# Substitutions in a minibinder against an isochorismatase-like protein

The target was an isochorismatase-like domain-containing protein from unclassified Chloroflexota.

Target sequence: MSDNKTALVVIDAQVNMSDPDYPCYDARGVIGKLRTLIDKAHAADVPVIYIQNNGPEGEVDYPHTPGWEIDPEVAPAPGDTIIEKTTPDSFHETSLGEKLAAGGIKDLVIAGFQTDWCVQTTTRQAVNFGYNVTLVKDAHSTLDGKTRMASEIIAETNAELGEIATLKEASQVSF

Starting binder sequence: RKEEYKKLLEEYERKYKKFVKKRKEIRKEIKKNKKKLSKKEVKELYRELADDFEEVRYYYWQIIKFEKKYN

This is the structural model for those sequences.
């Protein structure tokens, strides 16, 4: 394990991901895993950074609508950071890179939604920028595709990202 | 290089706008027919977006690959 400083990055843990009409696969289970990760990070004084996606007008994640809110089960604590974004890349035109640099952070633990969109994009970009990334393989999820179930997408994405990042289950993560 | 990048951005934006529009139409259809649609039928309507979302991801990934290559 690296002696570098670590941050937990919680991507798009917003109410719309558990929309009762079309939830991400096992969304409540993943939110529970996020709660566990956040509790571990807080106990270890590890920074928790929430990424919150701002969708355009009419979308489920349009700012200040119910679906846009961070899920109450994982509500940020005082001192946690919230960074808003408008693309799947959490670094693009955000303060994430600056915040991480200011804290001397070299190691990222990444979890959240959606597996094959914001999570994958941010994971690949973090690795591209030189961060040591741990992807929490059971703490991200997505929607069914046309020909693949969400569970298959999750498994395939984990396999692909495991070639460039460390995979851990939430229970195996320590700060 | 500049023209290739600009074309990728234009395609991404076009696909993204198409996806957003279609999702909005599907949500409106579900809201209009909420009492008539089963849970399975609602899920199938949302799955109609899968190809459109795949196109959005494809062009976004091409932009990321381009940006990594040319810093």
């Amino acid at each position: 394990m690296s002696d570098n400083k670590t941050a937990l990055v919680v991507i798009d843990a917003q109410v719309n991901m558990s929309d009762p009409d079309y939830p991400c696969y096992d969304a409540r289970g993943v939110i529970g895993k996020l709660r566990t990760l956040i509790d571990k990070a807080h106990a270890a004084d590890v920074p928790v950074i929430y990424i919150q996606n701002n969708g355009p007008e009419g979308e489920v994640d349009y700012p200040h609508t119910p679906g846009w809110e961070i899920d109450p089960e994982v509500a940020p604590a005082p001192g946690d950071t919230i960074i808003e974004k408008t693309t799947p890349d959490s670094f693009h035109e955000t303060s994430l890179g600056e915040k991480l640099a200011a804290g001397g952070i070299k190691d990222l633990v990444i979890a959240g939604f959606q597996t094959d969109w914001c999570v994958q994009t941010t994971t690949r970009q973090a690795v591209n920028f030189g961060y040591n990334v741990t992807l929490v393989k059971d703490a991200h999820s997505t929607l069914d595709g046309k020909t693949r179930m969400a569970s298959e997408i999750i498994a395939e994405t984990n396999a692909e990202l495991g070639e460039i990042a460390t995979l851990k289950e939430a229970s195996q993560v320590s700060f | 290089r500049k023209e290739e990048y600009k074309k990728l951005l234009e395609e991404y934006e076009r696909k993204y706008k198409k996806f957003v529009k279609k999702r909005k139409e599907i949500r409106k259809e579900i809201k209009k027919n909420k009492k008539k649609l089963s849970k399975k039928e609602v899920k199938e309507l949302y799955r109609e977006l899968a190809d459109d979302f795949e196109e959005v991801r494809y062009y976004y990934w091409q932009i990321i690959k381009f940006e990594k290559k040319y810093n």

All structures and binding outcomes described here were predicted by computation, and none was measured in an experiment.

## Step 1: V20I/Y60V

V20, on the binder's first helix, lay against target E59, while Y60, on the second helix, rested on target P88, W117 and T121. The variant ranked lower than the starting design, which remained the baseline. It could not be placed reliably on the target. Valine probably covered too little of the surface that the tyrosine ring had reached, though V20I may also have contributed.

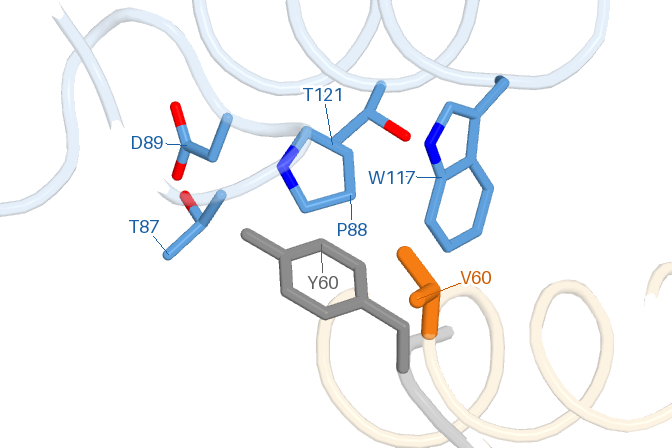
Y60V near target P88, W117 and T121, with the old side chain in gray, the new one in orange and target residues in blue. Each close-up shows one of several predicted models, with close polar atoms joined by dashes; the text goes by what most predictions agree on, which may be fewer bonds.

## Step 2: V20F/K34R

Both substitutions fell on the first helix, where V20 touched target E59 and K34 had no lasting partner. Predicted affinity was higher, and this design became the baseline. F20 kept the contact with target E59 and extended to P56, while R34 formed a salt bridge with target D21. Aromatic rings pack well against proline, and arginine pairs well with a carboxylate, so either addition could have helped.

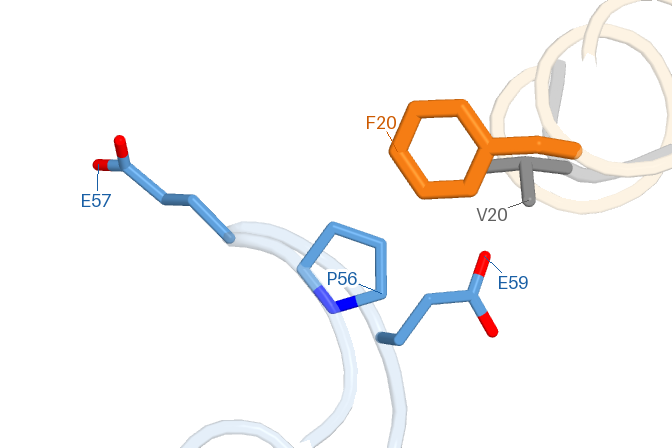
V20F beside target P56, E57 and E59.

## Step 3: A50R/V56L

On the second helix, A50 sat against target G145 and K146, and V56 against target W117. The pair was predicted to weaken binding greatly and was dropped. No dependable model of the complex emerged. A small residue lets a helix approach a loop closely, so arginine may have been too bulky, as well as bringing positive charge near target K146. Leucine could also have crowded the tryptophan.

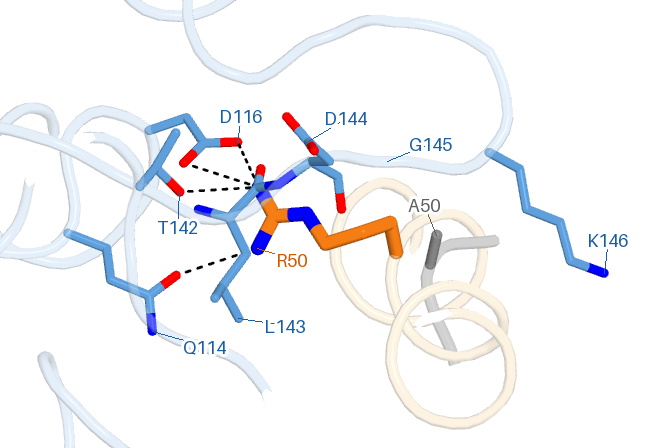
A50R with target D116, D144, G145 and K146.

## Step 4: R23L/R57N

Each arginine made a salt bridge, R23 with target E59 and R57 with target D116, and R57 also leaned on target W117. The variant ranked far lower than the baseline, and its binding geometry was uncertain. Removing two partners for the target's acidic loops was a plausible cause, but their shares could not be separated.

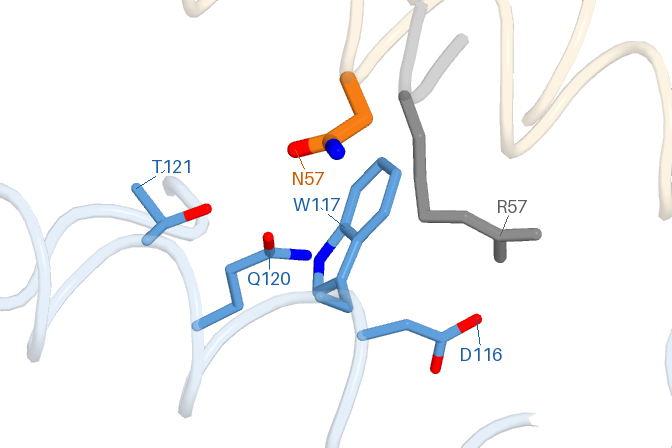
R57N near target D116, W117, Q120 and T121.

## Step 5: F20W/Y60A

F20 covered target P56 and E59, and Y60 spanned target P88, W117 and T121. With the first ring enlarged and the second removed, predicted affinity was lower, so the baseline stood. There was no trustworthy structure to inspect. Alanine would probably have left a gap beside target W117, and tryptophan may have fitted poorly at binder position 20.

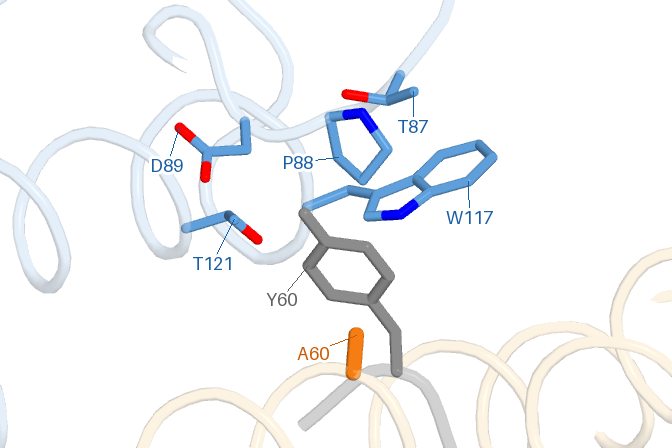
Y60A facing target P88, W117 and T121.

## Step 6: R57D/Y60W

R57 paired with target D116 and shared target W117 with Y60, which also touched target P88 and T121. The design ranked lower and was set aside, with no convincing bound arrangement. Aspartate would be expected to repel target D116, while the larger tryptophan may not have suited the space the tyrosine had filled.

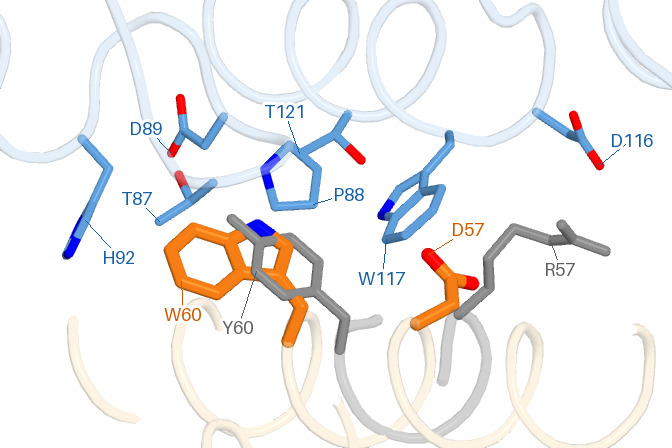
R57D/Y60W with target P88, D116, W117 and T121.

## Step 7: R23F/Y60A

In the baseline, R23 lay along target E59 and formed a salt bridge with it, while Y60 contacted target P88, W117 and T121. Predicted affinity was much lower for the variant, and its position on the target was unresolved. It probably suffered from giving up a charge pair on one helix and aromatic packing on the other. Both original residues stayed.

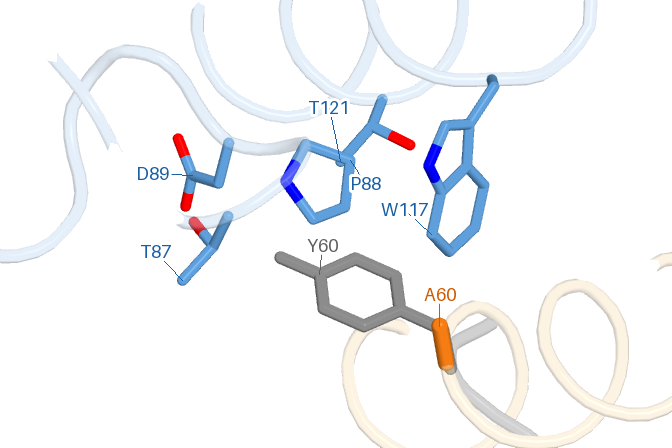
Y60A, with the variant superimposed on the earlier design's pose, near target P88, W117 and T121.

## Step 8: K39E/K43A

Early in the second helix, K39 only grazed target P20, and K43 rested on target Y22. These substitutions were predicted to weaken binding and were not kept. Neither E39 nor A43 held a consistent contact. Alanine was probably too short to reach the tyrosine, and a more negative binder surface may have been unfavorable near target D21 and D144.

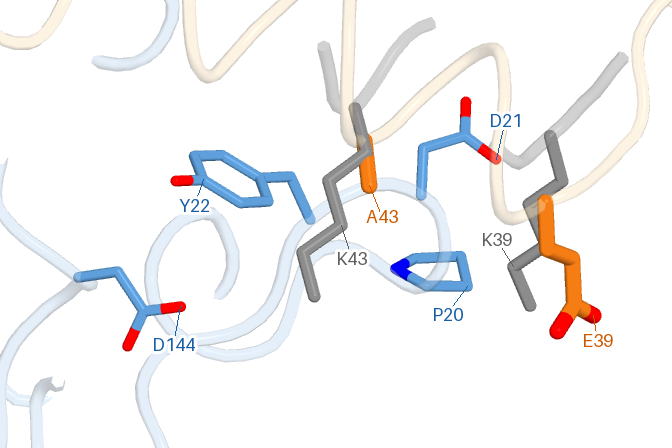
K39E/K43A with target P20, D21, Y22 and D144.

## Step 9: K24R/R57Q

K24 had no stable contact with the target, whereas R57 formed a salt bridge with target D116 and packed against both it and W117. The variant ranked far higher and became the baseline.

R24 now lay against target G58 and made a salt bridge with target E59. Q57 stayed on target W117 and hydrogen-bonded to both the side chain and backbone of D116. Its neutral amide apparently made a salt bridge unnecessary there, but the gain could have come from these hydrogen bonds, the new arginine or both.

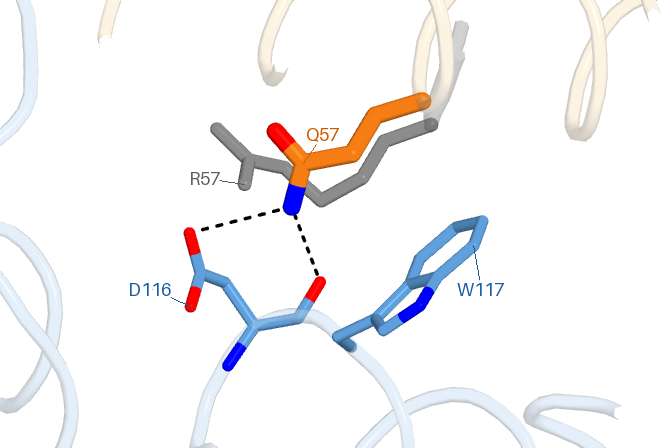
R57Q beside target D116 and W117.

## Step 10: R27I/A50N

R27 donated a hydrogen bond to the backbone of target G58 and touched target V60, while A50 nestled against target G145 and K146. Predicted affinity fell far below that of the baseline, and the complex could not be modelled with confidence. An isoleucine side chain could not supply that hydrogen bond, and asparagine may have crowded the loop, as suspected for arginine in step 3.

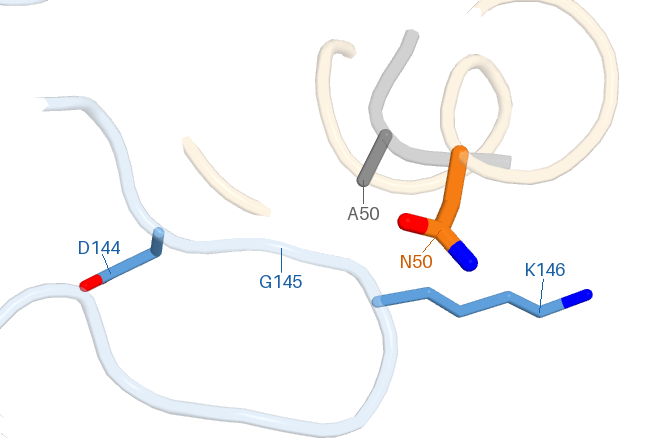
A50N next to target D144, G145 and K146.

## Step 11: F20Y/I30Y

F20 contacted target P56 and E59, and I30 just brushed target D21. The double tyrosine variant ranked much lower, leaving the baseline in place. Y30 packed against target D21 and hydrogen-bonded to it, but Y20 retained only target E59. Elsewhere, binder V42 lost its contact with target D21, and binder R47 lost its salt bridge with target D144. Accommodating the tyrosines may have shifted the binder at a cost greater than one new hydrogen bond could repay.

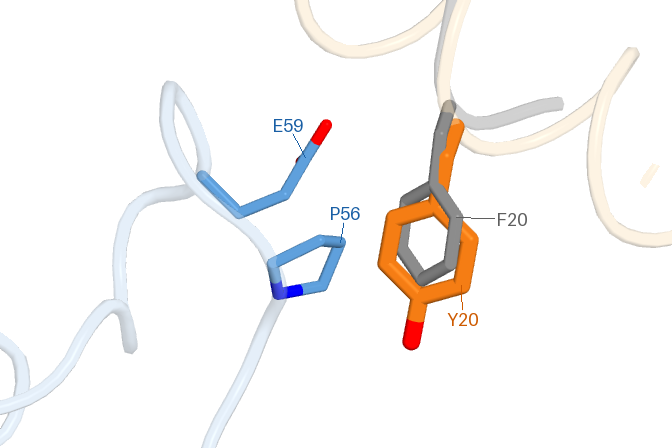
F20Y with target P56 and E59.

## Step 12: V42I/Q57K

V42 touched target D21, while Q57 hydrogen-bonded to target D116 and rested on W117. Predicted affinity was essentially unchanged, and the baseline was retained. I42 still touched target D21. K57 kept the tryptophan contact and exchanged the hydrogen bonds for a salt bridge with target D116, but binder E54 now sat close to that same negative charge. Attraction and repulsion may have roughly cancelled.

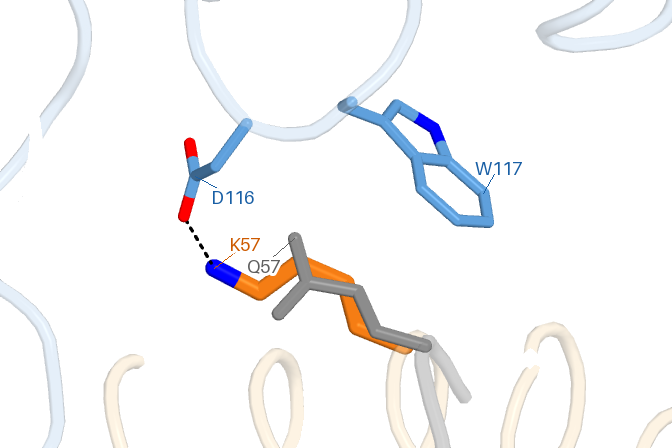
Q57K beside target D116 and W117.

## Step 13: Y12L/Y60M

Y12 made glancing contact with target P88 and W117, while Y60 packed against both and against T121. Replacing the two tyrosines was predicted to weaken binding sharply, so both stayed. L12 had no persistent contact, and M60 kept target P88 and W117 but lost T121. Binder Y16 gained a contact with target W117, evidently without making up the difference. Flexible methionine may have been a poor stand-in for a broad, flat ring, although Y12L could share the blame.

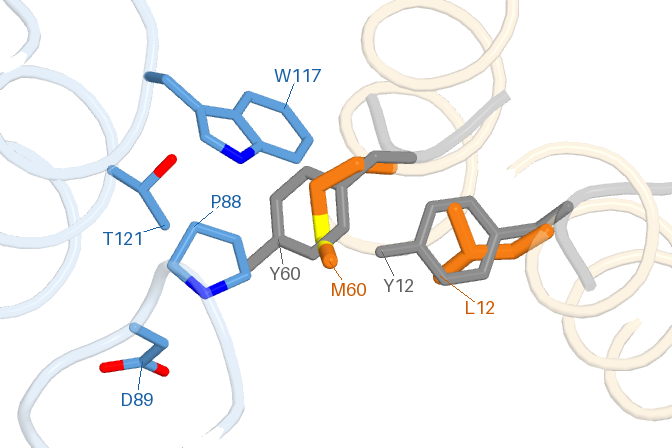
Y12L/Y60M near target P88, D89, W117 and T121.

## Step 14: R47Q/W61Q

R47 formed a salt bridge with target D144, and W61 lay across Q120, T121 and R124 on a target helix. This design ranked lower than the baseline. Q47 only skimmed target Y22 and D144, and Q61 scarcely reached target T121 and R124. Binder I64 picked up target Q125, and binder K68 packed against and hydrogen-bonded to target N128. Those additions seemed insufficient to replace a charge pair and a large aromatic surface.

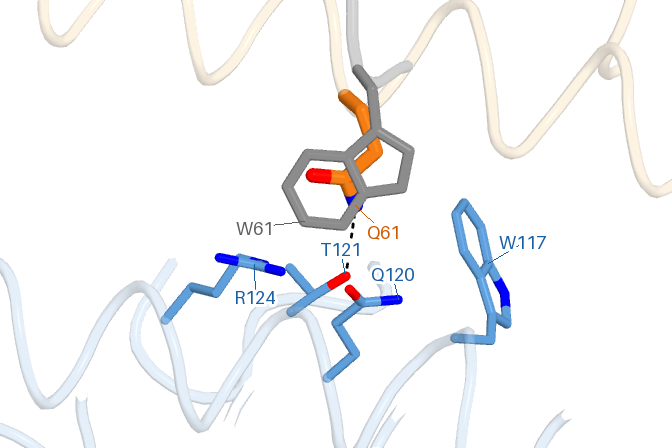
W61Q with target W117, Q120, T121 and R124.

## Step 15: R47K/F53M

R47 was paired with target D144, and F53 sat against target W117. Predicted affinity was far lower, and neither substitution was carried forward. K47 made only marginal contact with target Y22, D144 and G145, as did M53 with target W117. Binder Q57 also lost its hydrogen bond to the side chain of target D116. Preserving charge and hydrophobicity was apparently not enough, perhaps because arginine's reach or phenylalanine's shape mattered.

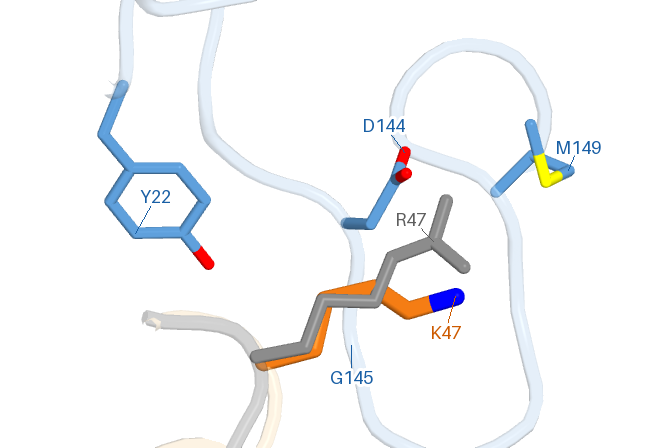
R47K among target Y22, D144, G145 and M149.

## Step 16: V42I/K43Y

V42 rested on target D21, while K43 had no regular partner in this baseline. The pair was predicted to strengthen binding and became the new baseline.

I42 stayed on target D21, and Y43 packed against target Y22 while hydrogen-bonding to target D144. Binder Y46 gained a contact with target D21, and binder R47 went from a salt bridge to packing against target D144. Tyrosine's ability to engage one loop with its ring and another with its hydroxyl offered a likely explanation, though neither substitution was tested alone.

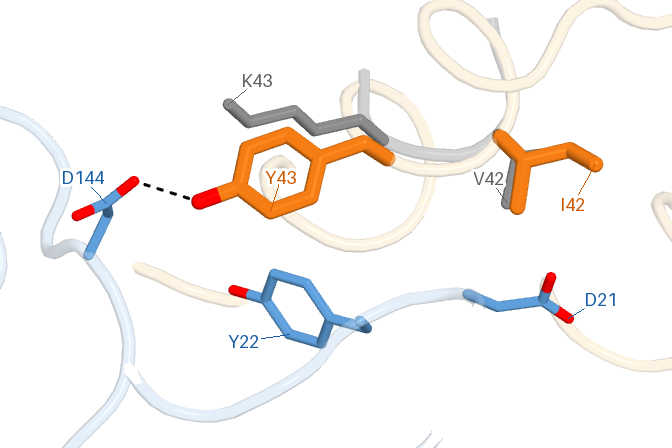
V42I/K43Y with target D21, Y22 and D144.

## Step 17: R47Q/A50P

R47 lay against target D144 and hydrogen-bonded to the backbone of G145, while A50 touched target G145 and K146. The variant ranked far lower than the baseline and yielded no reliable complex. Proline lacks the backbone hydrogen that a helix needs and probably distorted this stretch, while glutamine may have been too short to reach the loop.

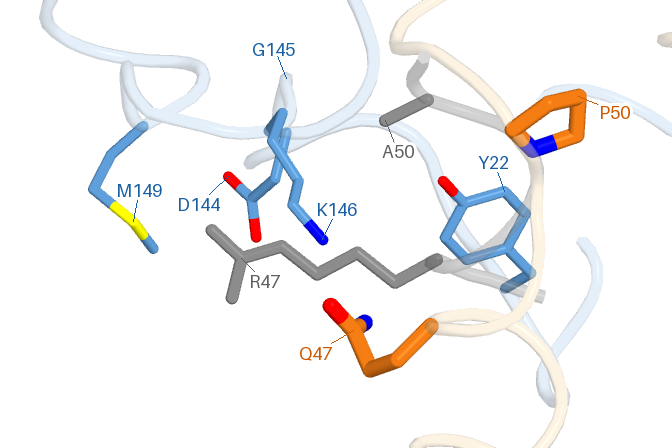
R47Q/A50P, with the variant overlaid on the earlier design's pose, near target Y22, D144, G145 and K146.

## The final design and what the target wants

The best design came from step 16. It carried V20F/K24R/K34R/V42I/K43Y/R57Q, ranked far higher than the starting binder and had a confidently predicted interface.

Final binder sequence: RKEEYKKLLEEYERKYKKFFKKRREIRKEIKKNRKKLSKKEIYELYRELADDFEEVQYYYWQIIKFEKKYN

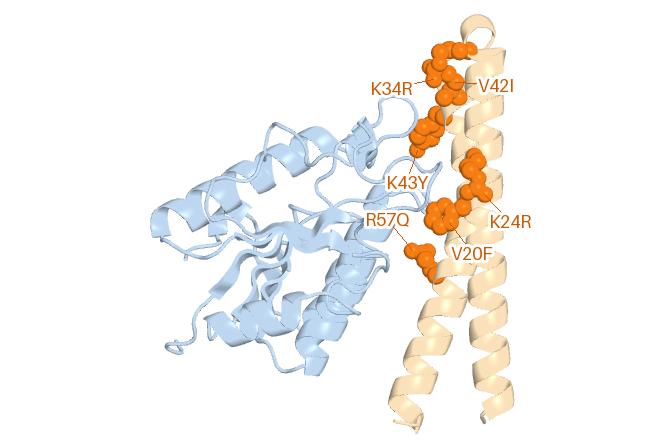
The final complex, with the target in pale blue, the binder in pale orange and side chains that differ from the start as orange spheres.

On the binder's first helix, the predictions favored arginines facing the target's acidic loops. R23 and R24 paired with target E59, R34 paired with target D21, and R27 held the backbone of target G58. Phenylalanine at position 20 added packing against target P56.

On the second helix, they favored nonpolar and especially aromatic side chains, with F53, V56 and Y60 around target W117 and W61 across target Q120, T121 and R124. I42, Y43 and Y46 covered the target's D21 and Y22. Position 57 suited a hydrogen-bond donor for target D116, with glutamine retained and a lysine variant ranking similarly. The target loop from D144 to K146 was best matched by a long arginine at 47 and a small alanine at 50, supported by binder D51 and E54, which engaged the side chain and backbone of target K146 respectively.

The predictions disfavored designs that replaced Y60, removed the rings at 53 or 61, gave up the arginines at 23, 27 or 47, put a larger residue or proline at 50, or faced target D116 with aspartate. Because every substitution came paired with another, these preferences remained inferences about the individual positions.